# Swap by swap: a nanobody against ribosomal protein uL24

Target, large ribosomal subunit protein uL24 from a Marinimicrobia bacterium: MNKIKREDTVMVLAGSYKGESGRVVKIIKEKNRAIVEGINKAKKHIRPTQDNPQGGIIEKELSINLSNLGLMNKGKLVKVGFGIDKDGKRYRINKKNGNKID

Starting nanobody (VHH): QVQLVESGGGLVQAGGSLRLSCAVSGRTSSIYAMGWFRQAPGKEREFVATIIFEFDYTLYADSVKGRFTISRDTAKNMVFLQMNSLKIEDTALYYCAVALKGRGRSLENPERYNYWGQGTQVTVSS

Computed backbone of the complex, before any changes:
């Protein structure tokens, strides 16, 4: 199970966007990366085609390595652990105080 | 627009302490973070510390970590830099800066910040 999920609020802990925060839009598990809303934007040129003859320039959020992201919960950076409920289902906890994150 | 007023600079002996203040006014609802940078003569502007408004999260340059503390008073829209154990190398013009919400660069990069104060001089003597 990943410590960071889609829709989490995360802080960038290292690199070119250190200190920036945002909502996780997508997790790319096979690359250990995530796309975070509003962070790591690049301009991408879309060439003209028959379906889109005008083309254009768009901004696209590029992925960030999960190891550079920290989960923000209730305004604070947390260390994520996991608990198991009575039905055997895993859930995320704040390791420092044991409280459920979800 | 956002206006910044720094205060608290001065002359202090090495090993001493000084507290800088930055009052912010204007359209403050869009502020993401406020930080301190410094510039010595002939050097580039250097990151010192920053505090994020919506989160309990601060950043420090390695050179000041453990000696300087950034804090804020939310009610007064003020940010402070407590500088302890001052060294001669800390001599510089200290700037307060505001980073607005939105996409940007690292908060350690001066280009991330949208508004700057005029600076307050800190001089550390031996």
């Amino acid at each position: 199970m990943n410590k960071i999920k889609r829709e989490d609020t995360v802080m960038v802990l290292a690199g070119s966007y250190k200190g920036e925060s945002g909502r996780v839009v997508k997790i790319i598990k096979e690359k250990n990366r995530a796309i975070v809303e509003g962070i790591n934007k690049a301009k991408k040129h879309i060439r003209p085609t028959q379906d889109n003859p005008q083309g254009g320039i768009i901004e696209k959020e590029l992925s960030i390595n999960l190891s550079n992201l920290g989960l923000m919960n209730k305004g604070k950076l947390v260390k994520v652990g996991f608990g198991i409920d009575k039905d055997g289902k895993r859930y995320r906890i704040n390791k420092k105080n044991g409280n459920k994150i979800d | 627009q956002v206006q910044l007023v720094e205060s608290g600079g001065g002359l202090v002996q090495a090993g001493g302490s000084l507290r800088l203040s930055c009052a912010v006014s204007g359209r403050t609802s869009s502020i993401y973070a406020m930080g301190w940078f410094r510039q010595a003569p002939g050097k580039e502007r250097e990151f010192v510390a920053t505090i994020i408004f919506e989160f309990d999260y601060t950043l420090y340059a390695d050179s000041v970590k453990g000696r300087f503390t950034i804090s804020r008073d939310t009610a007064k829209n003020m940010v402070f830099l407590q500088m302890n154990s001052l060294k001669i190398e800390d001599t510089a013009l200290y700037y307060c800066a505001v980073a607005l919400k939105g996409r940007g660069r690292s908060l350690e990069n001066p280009e991330r910040y949208n508004y700057w104060g005029q600076g307050t001089q800190v001089t550390v003597s031996s």

The site spans target strand residues T9, M11, G19, E20, S21 and M72, with loop residues L13, G15 to K18, and G75 to L77. The binder's CDR2 covers a largely hydrophobic patch around target M11, while CDR1 hydrogen-bonds to target G19 and S21. CDR3 pairs with the target backbone at S16 and K18 and forms salt bridges to K18 and E20.

Numbering is sequential along each chain and follows no antibody scheme. Every structure and binding change here comes from computational prediction, with nothing measured at the bench. Each mutant is built on, and compared with, the best design so far, called the incumbent.

## 1. Positions 32 and 105

The mutant swaps Y to R at position 32 and R to W at position 105. Binder Y32 hydrogen-bonds to the backbone of target G19 and S21 and to the S21 side chain, while R105 only grazes target S16 and E20.

Predicted binding is sharply reduced. The nanobody can no longer be placed reliably. Losing the tyrosine's hydrogen bonds is a plausible cause, but the swaps cannot be judged separately.

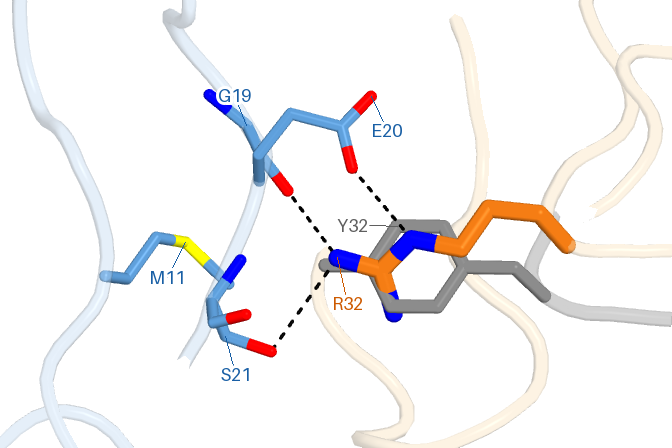
Y to R at position 32, with the old side chain in gray, the new one in orange, and target M11, G19, E20 and S21 in blue. Here and below, any dashes link polar atoms that lie close in one sampled model; the text follows the consensus of the predictions, so the two can differ.

## 2. Position 55

The swap is F to S at position 55, whose ring rests against target T9, M11, S21, M72 and G75.

This is predicted to destabilize the complex severely, and no dependable binding mode emerges. A small, polar serine probably cannot cover the surface that the ring buries.

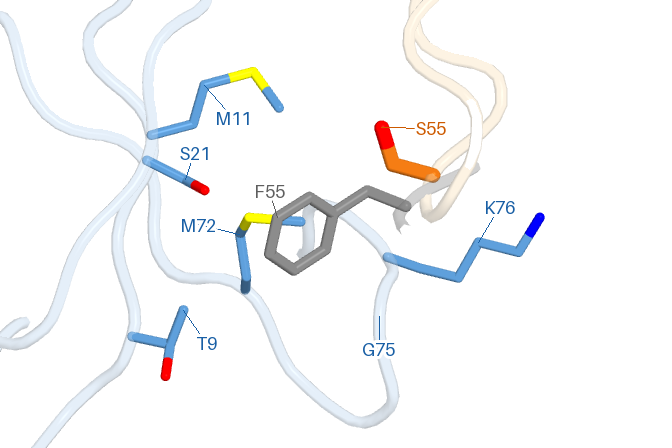
F to S at position 55, with target T9, M11, S21, M72 and G75.

## 3. Positions 103 and 107

R to Y at position 103 comes with L to V at position 107. Binder R103 touches target G38. L107 lies against target G19 and shares a backbone hydrogen bond with target K18.

The pair is predicted to impair binding greatly, leaving the docking uncertain. Valine, branched close to the backbone, may disturb that hydrogen bond, though the tyrosine could also be responsible.

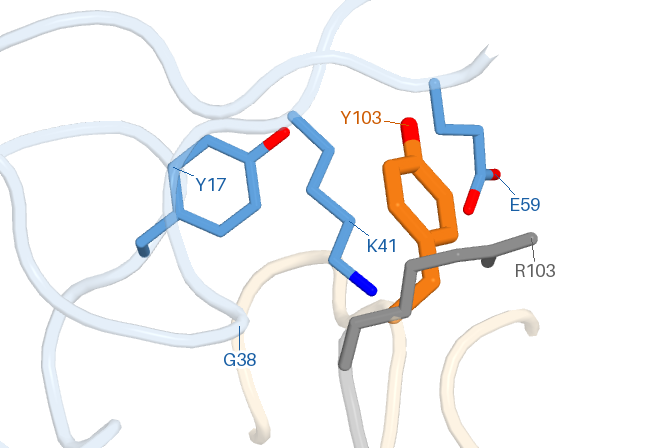
R to Y at position 103, with target Y17, G38, K41 and E59.

## 4. Position 103

R to G at position 103 removes the CDR3 side chain that leans on target G38.

Predicted binding is improved, and this mutant becomes the incumbent. The glycine only brushes target E20 and G38. The arginine appears dispensable, and a smaller, more flexible residue may let the loop settle more easily.

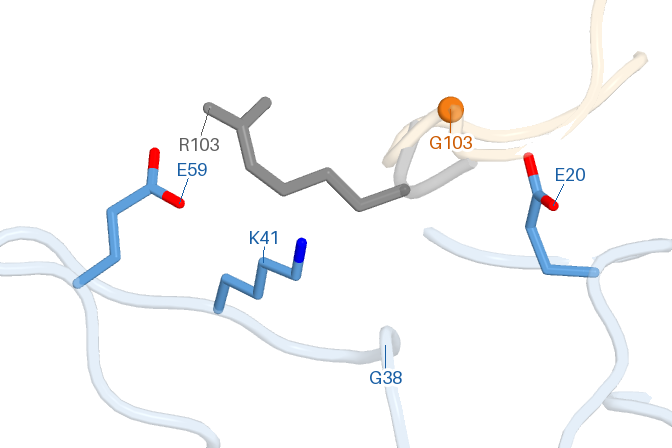
R to G at position 103, with target E20, G38, K41 and E59.

## 5. Position 59

L to F at position 59 enlarges a CDR2 side chain that sits against target K18.

Predicted binding is reduced. The ring reaches target K18 and G19, and binder S106 gains contact with target S16. However, binder Y32 loses touch with target E20, F55 with target T9, and D56 loses its backbone hydrogen bond to target G75. The extra bulk seems to nudge the nanobody away from its other contacts.

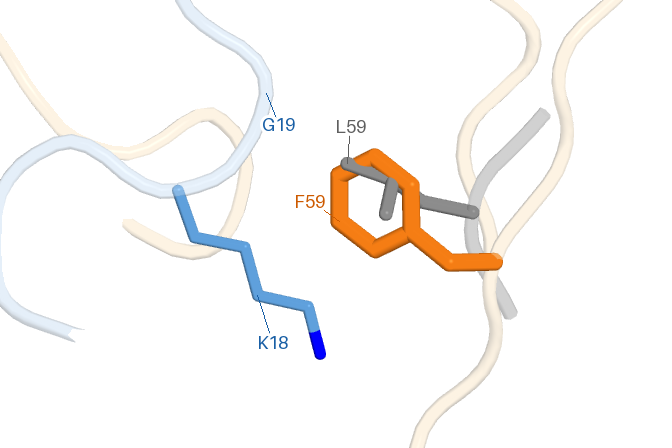
L to F at position 59, with target K18 and G19.

## 6. Positions 32 and 107

The swaps are Y to V at position 32 and L to F at position 107. In the incumbent, Y32 hydrogen-bonds to target G19 and S21 and touches E20, while L107 meets target K18 and G19.

A large loss of binding is predicted, with no trustworthy arrangement of the chains. Valine cannot replace the tyrosine's hydrogen bonds, and phenylalanine may crowd the target backbone. Either could account for the result.

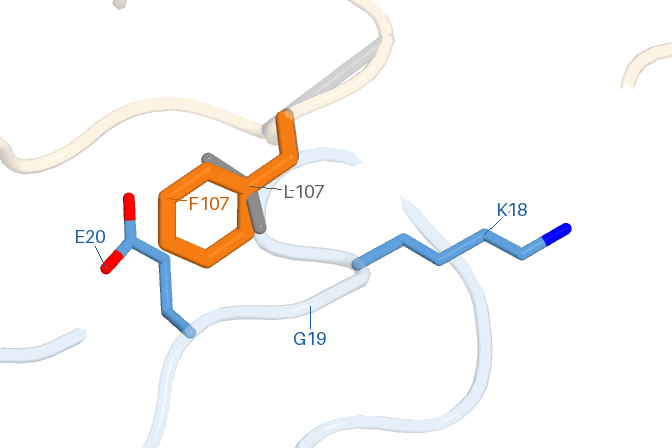
L to F at position 107, laid onto the earlier design's pose, with target K18, G19 and E20.

## 7. Position 32

Y to F at position 32 removes only the hydroxyl from the residue that meets target G19, E20 and S21.

The swap is predicted to impair binding severely, and the nanobody's placement becomes unreliable. Since the ring remains, the hydroxyl's hydrogen bonding is probably what anchors this position.

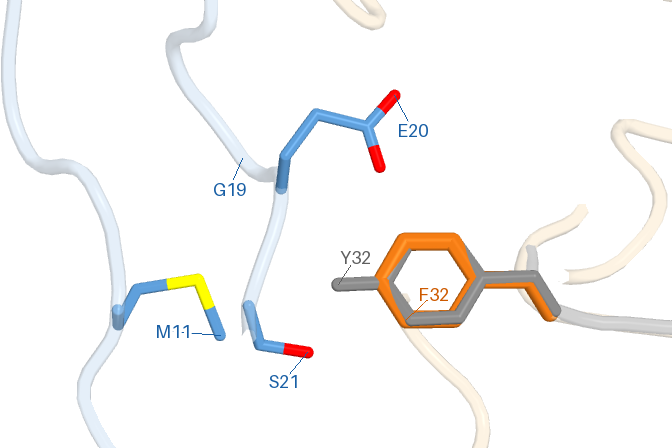
Y to F at position 32, laid onto the earlier design's pose, with target M11, G19, E20 and S21.

## 8. Positions 57 and 105

This mutant combines Y to R at position 57 with R to K at position 105. Binder Y57 covers target M11, L13 and L77, whereas R105 skims target S16, Y17 and E20.

Predicted binding falls steeply, and no clear interface remains. Putting a charge on a hydrophobic patch seems a likelier cause than the conservative lysine swap, although neither is tested alone.

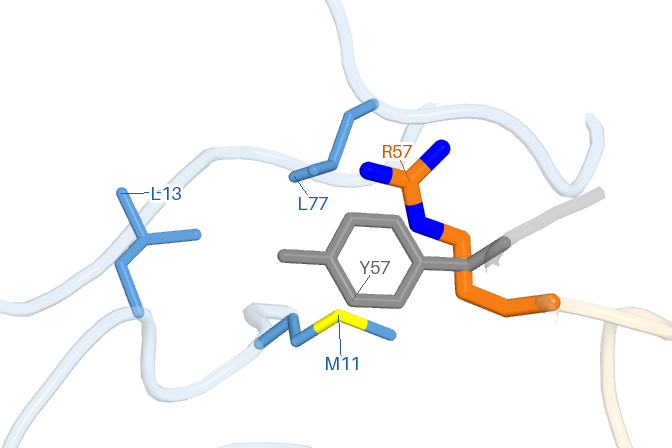
Y to R at position 57, with target M11, L13 and L77.

## 9. Position 106

The swap is S to W at position 106, where the binder's main chain hydrogen-bonds to that of target S16.

It is predicted to destabilize the complex greatly. The bound geometry is unresolved, but with the backbones so close there is probably no room for tryptophan.

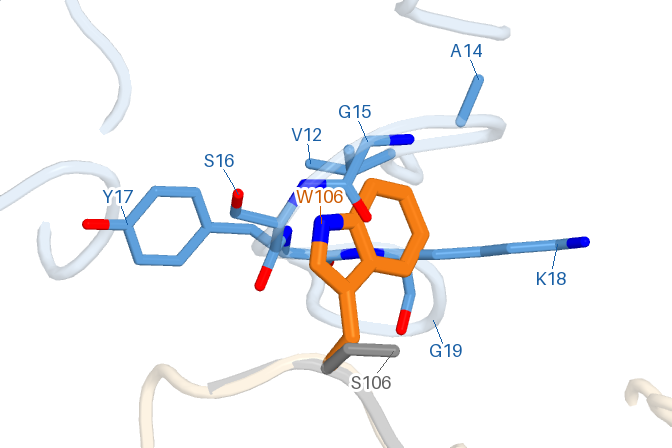
S to W at position 106, laid onto the earlier design's pose, with target V12 and A14 through G19.

## 10. Positions 107 and 109

L to M at position 107 accompanies N to S at position 109. Binder L107 contacts target K18 and G19, while N109 has no consistent partner on the target.

Together they are predicted to stabilize the complex, and both join G103 in the incumbent. M107 keeps the backbone hydrogen bond to target K18 and the contact with G19, while binder I52 loses contact with target M11 and G19. These contacts do not explain the gain, and neither swap can take sole credit.

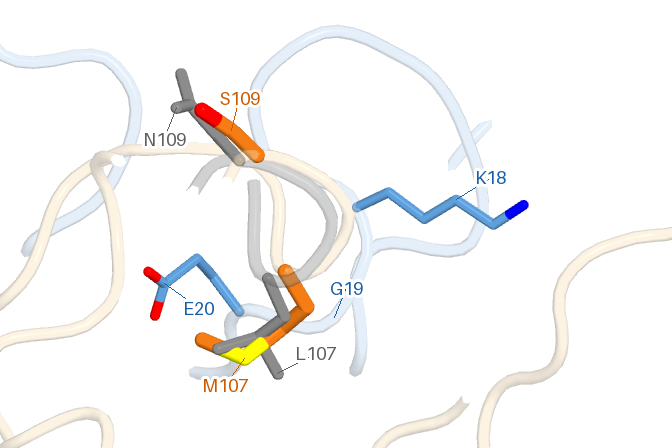
L to M at position 107 and N to S at position 109, with target K18, G19 and E20.

## 11. Position 108

E to I at position 108 replaces a glutamate that lies along target K18 and forms a salt bridge with it.

Predicted binding is greatly reduced. The isoleucine makes no lasting target contact, and binder Y57 loses target L13. Binder I52 regains target M11 and G19, and S106 gains contact with target S16, but this packing apparently cannot replace the charge pair.

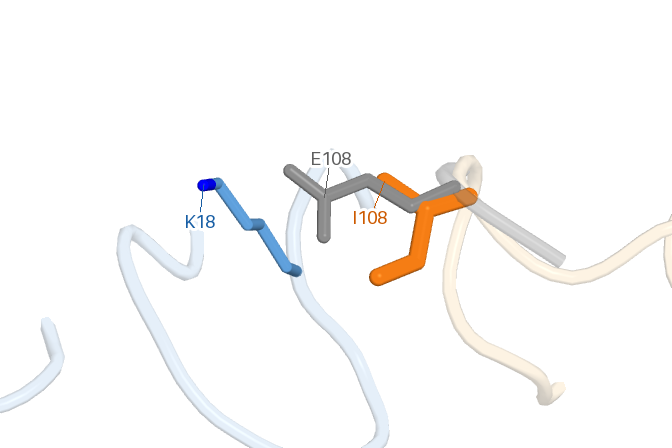
E to I at position 108, with target K18.

## 12. Positions 30 and 108

Here S to D at position 30 is paired with E to I at position 108. Binder S30 has no regular target contact, and E108 is the partner of target K18.

The mutant is predicted to impair binding severely, and its docking is uncertain. The isoleucine alone already causes a large drop, so the missing salt bridge is a likely explanation. The aspartate's share is unclear.

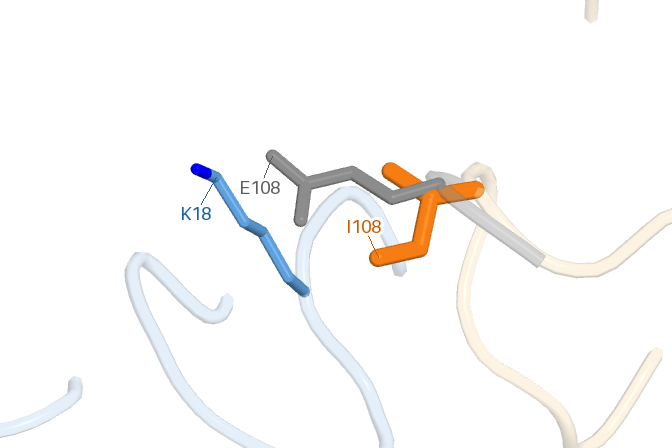
E to I at position 108, shown beside target K18.

## 13. Positions 30 and 34

The swaps are S to D at position 30 and M to A at position 34. Neither original CDR1 residue consistently touches the target.

Predicted binding is strongly reduced. The new residues also stay off the target, and binder I52 regains target M11 and G19, so the contacts do not explain the loss. Position 34 usually points into a nanobody's core, and alanine might weaken the support for CDR1, but the aspartate cannot be excluded.

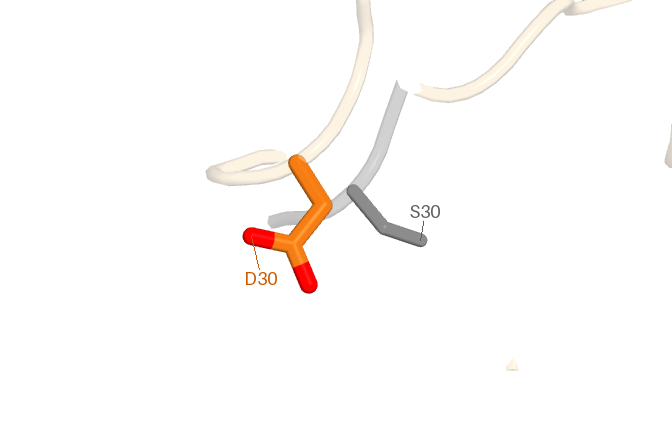
S to D at position 30, with no target residue close enough to be drawn.

## 14. Position 32

Y to N at position 32 puts a short amide in place of the tyrosine that hydrogen-bonds to target G19 and S21.

The complex is predicted to be much less stable, with no well-defined binding mode. Asparagine can form hydrogen bonds but probably lacks the reach. Taken with arginine, valine and phenylalanine, this suggests a need for a hydroxyl held at the tip of a rigid ring.

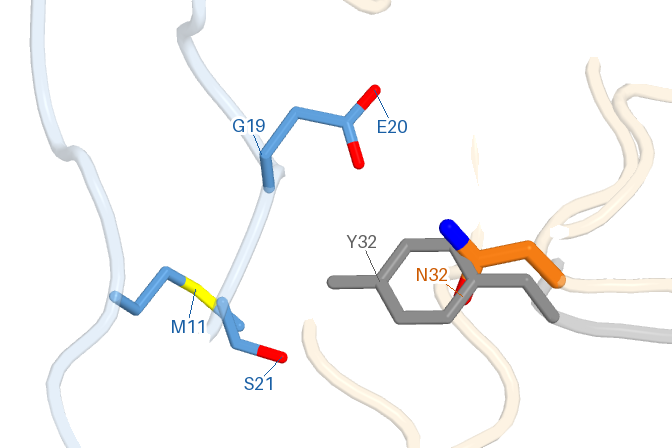
Y to N at position 32, with target M11, G19, E20 and S21.

## 15. Position 112

R to A at position 112 shortens the CDR3 residue that forms a salt bridge with target E20.

Predicted binding drops sharply, and the nanobody finds no convincing placement. This charge pair likely helps hold CDR3 against the target strand.

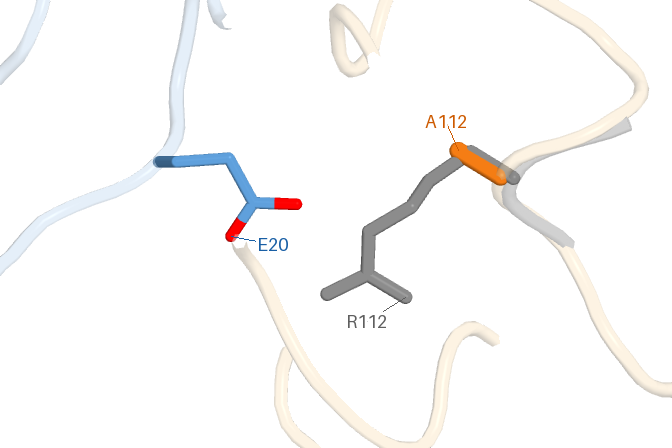
R to A at position 112, laid onto the earlier design's pose, with target E20.

## 16. Positions 54 and 58

E to G at position 54 comes with T to S at position 58. Neither CDR2 residue has a persistent target contact in the incumbent.

The pair is predicted to improve binding, and both swaps are kept. G54 lightly touches target G75, while S58 stays off the target, so the contacts explain little. The smaller residues may help the loop present binder F55 and Y57, though their separate effects are unknown.

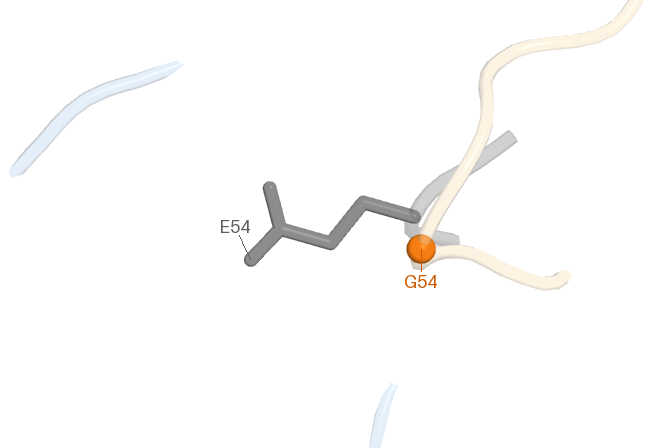
E to G at position 54, with no target residue close enough to be drawn.

## The resulting design

The best design overall is mutant 16: QVQLVESGGGLVQAGGSLRLSCAVSGRTSSIYAMGWFRQAPGKEREFVATIIFGFDYSLYADSVKGRFTISRDTAKNMVFLQMNSLKIEDTALYYCAVALKGGGRSMESPERYNYWGQGTQVTVSS

It carries E to G at position 54, T to S at position 58, R to G at position 103, L to M at position 107 and N to S at position 109. Predicted binding is greatly improved over the start, and the modelled interface is moderately confident.

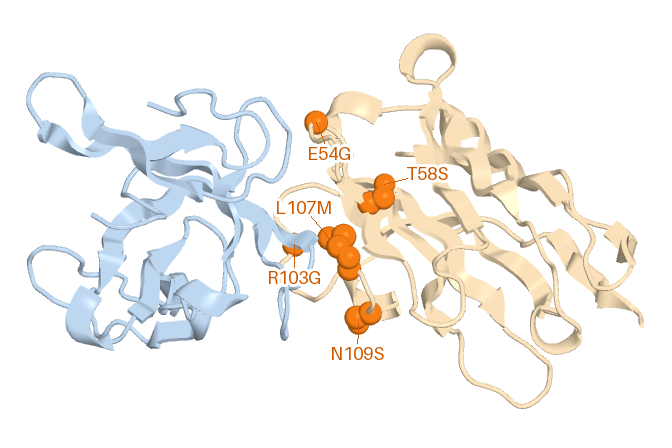
The whole final complex, with the target in pale blue, the binder in pale orange, and side chains that differ from the start as orange spheres.

## What this target wants

The predictions favor tyrosine at binder position 32, hydrogen-bonded to target G19 and S21, and aromatic rings at 55 and 57 over the patch around target M11. They also favor complementary charges, with binder E108 facing target K18 and binder R112 facing target E20.

Binder positions 56, 106 and 107 hydrogen-bond through their backbones to target G75, S16 and K18, respectively. A small side chain appears to suit 106, and methionine or leucine suits 107. The predicted gains keep all these anchors and mostly involve smaller residues at loop positions with little target contact.

The predictions argue against replacing binder Y32, removing either salt bridge, putting a small polar residue at 55, or adding aromatic bulk at 59 or 106. Arginine at 57, valine or phenylalanine at 107, aspartate at 30 and alanine at 34 also look risky, though that evidence comes only from paired swaps.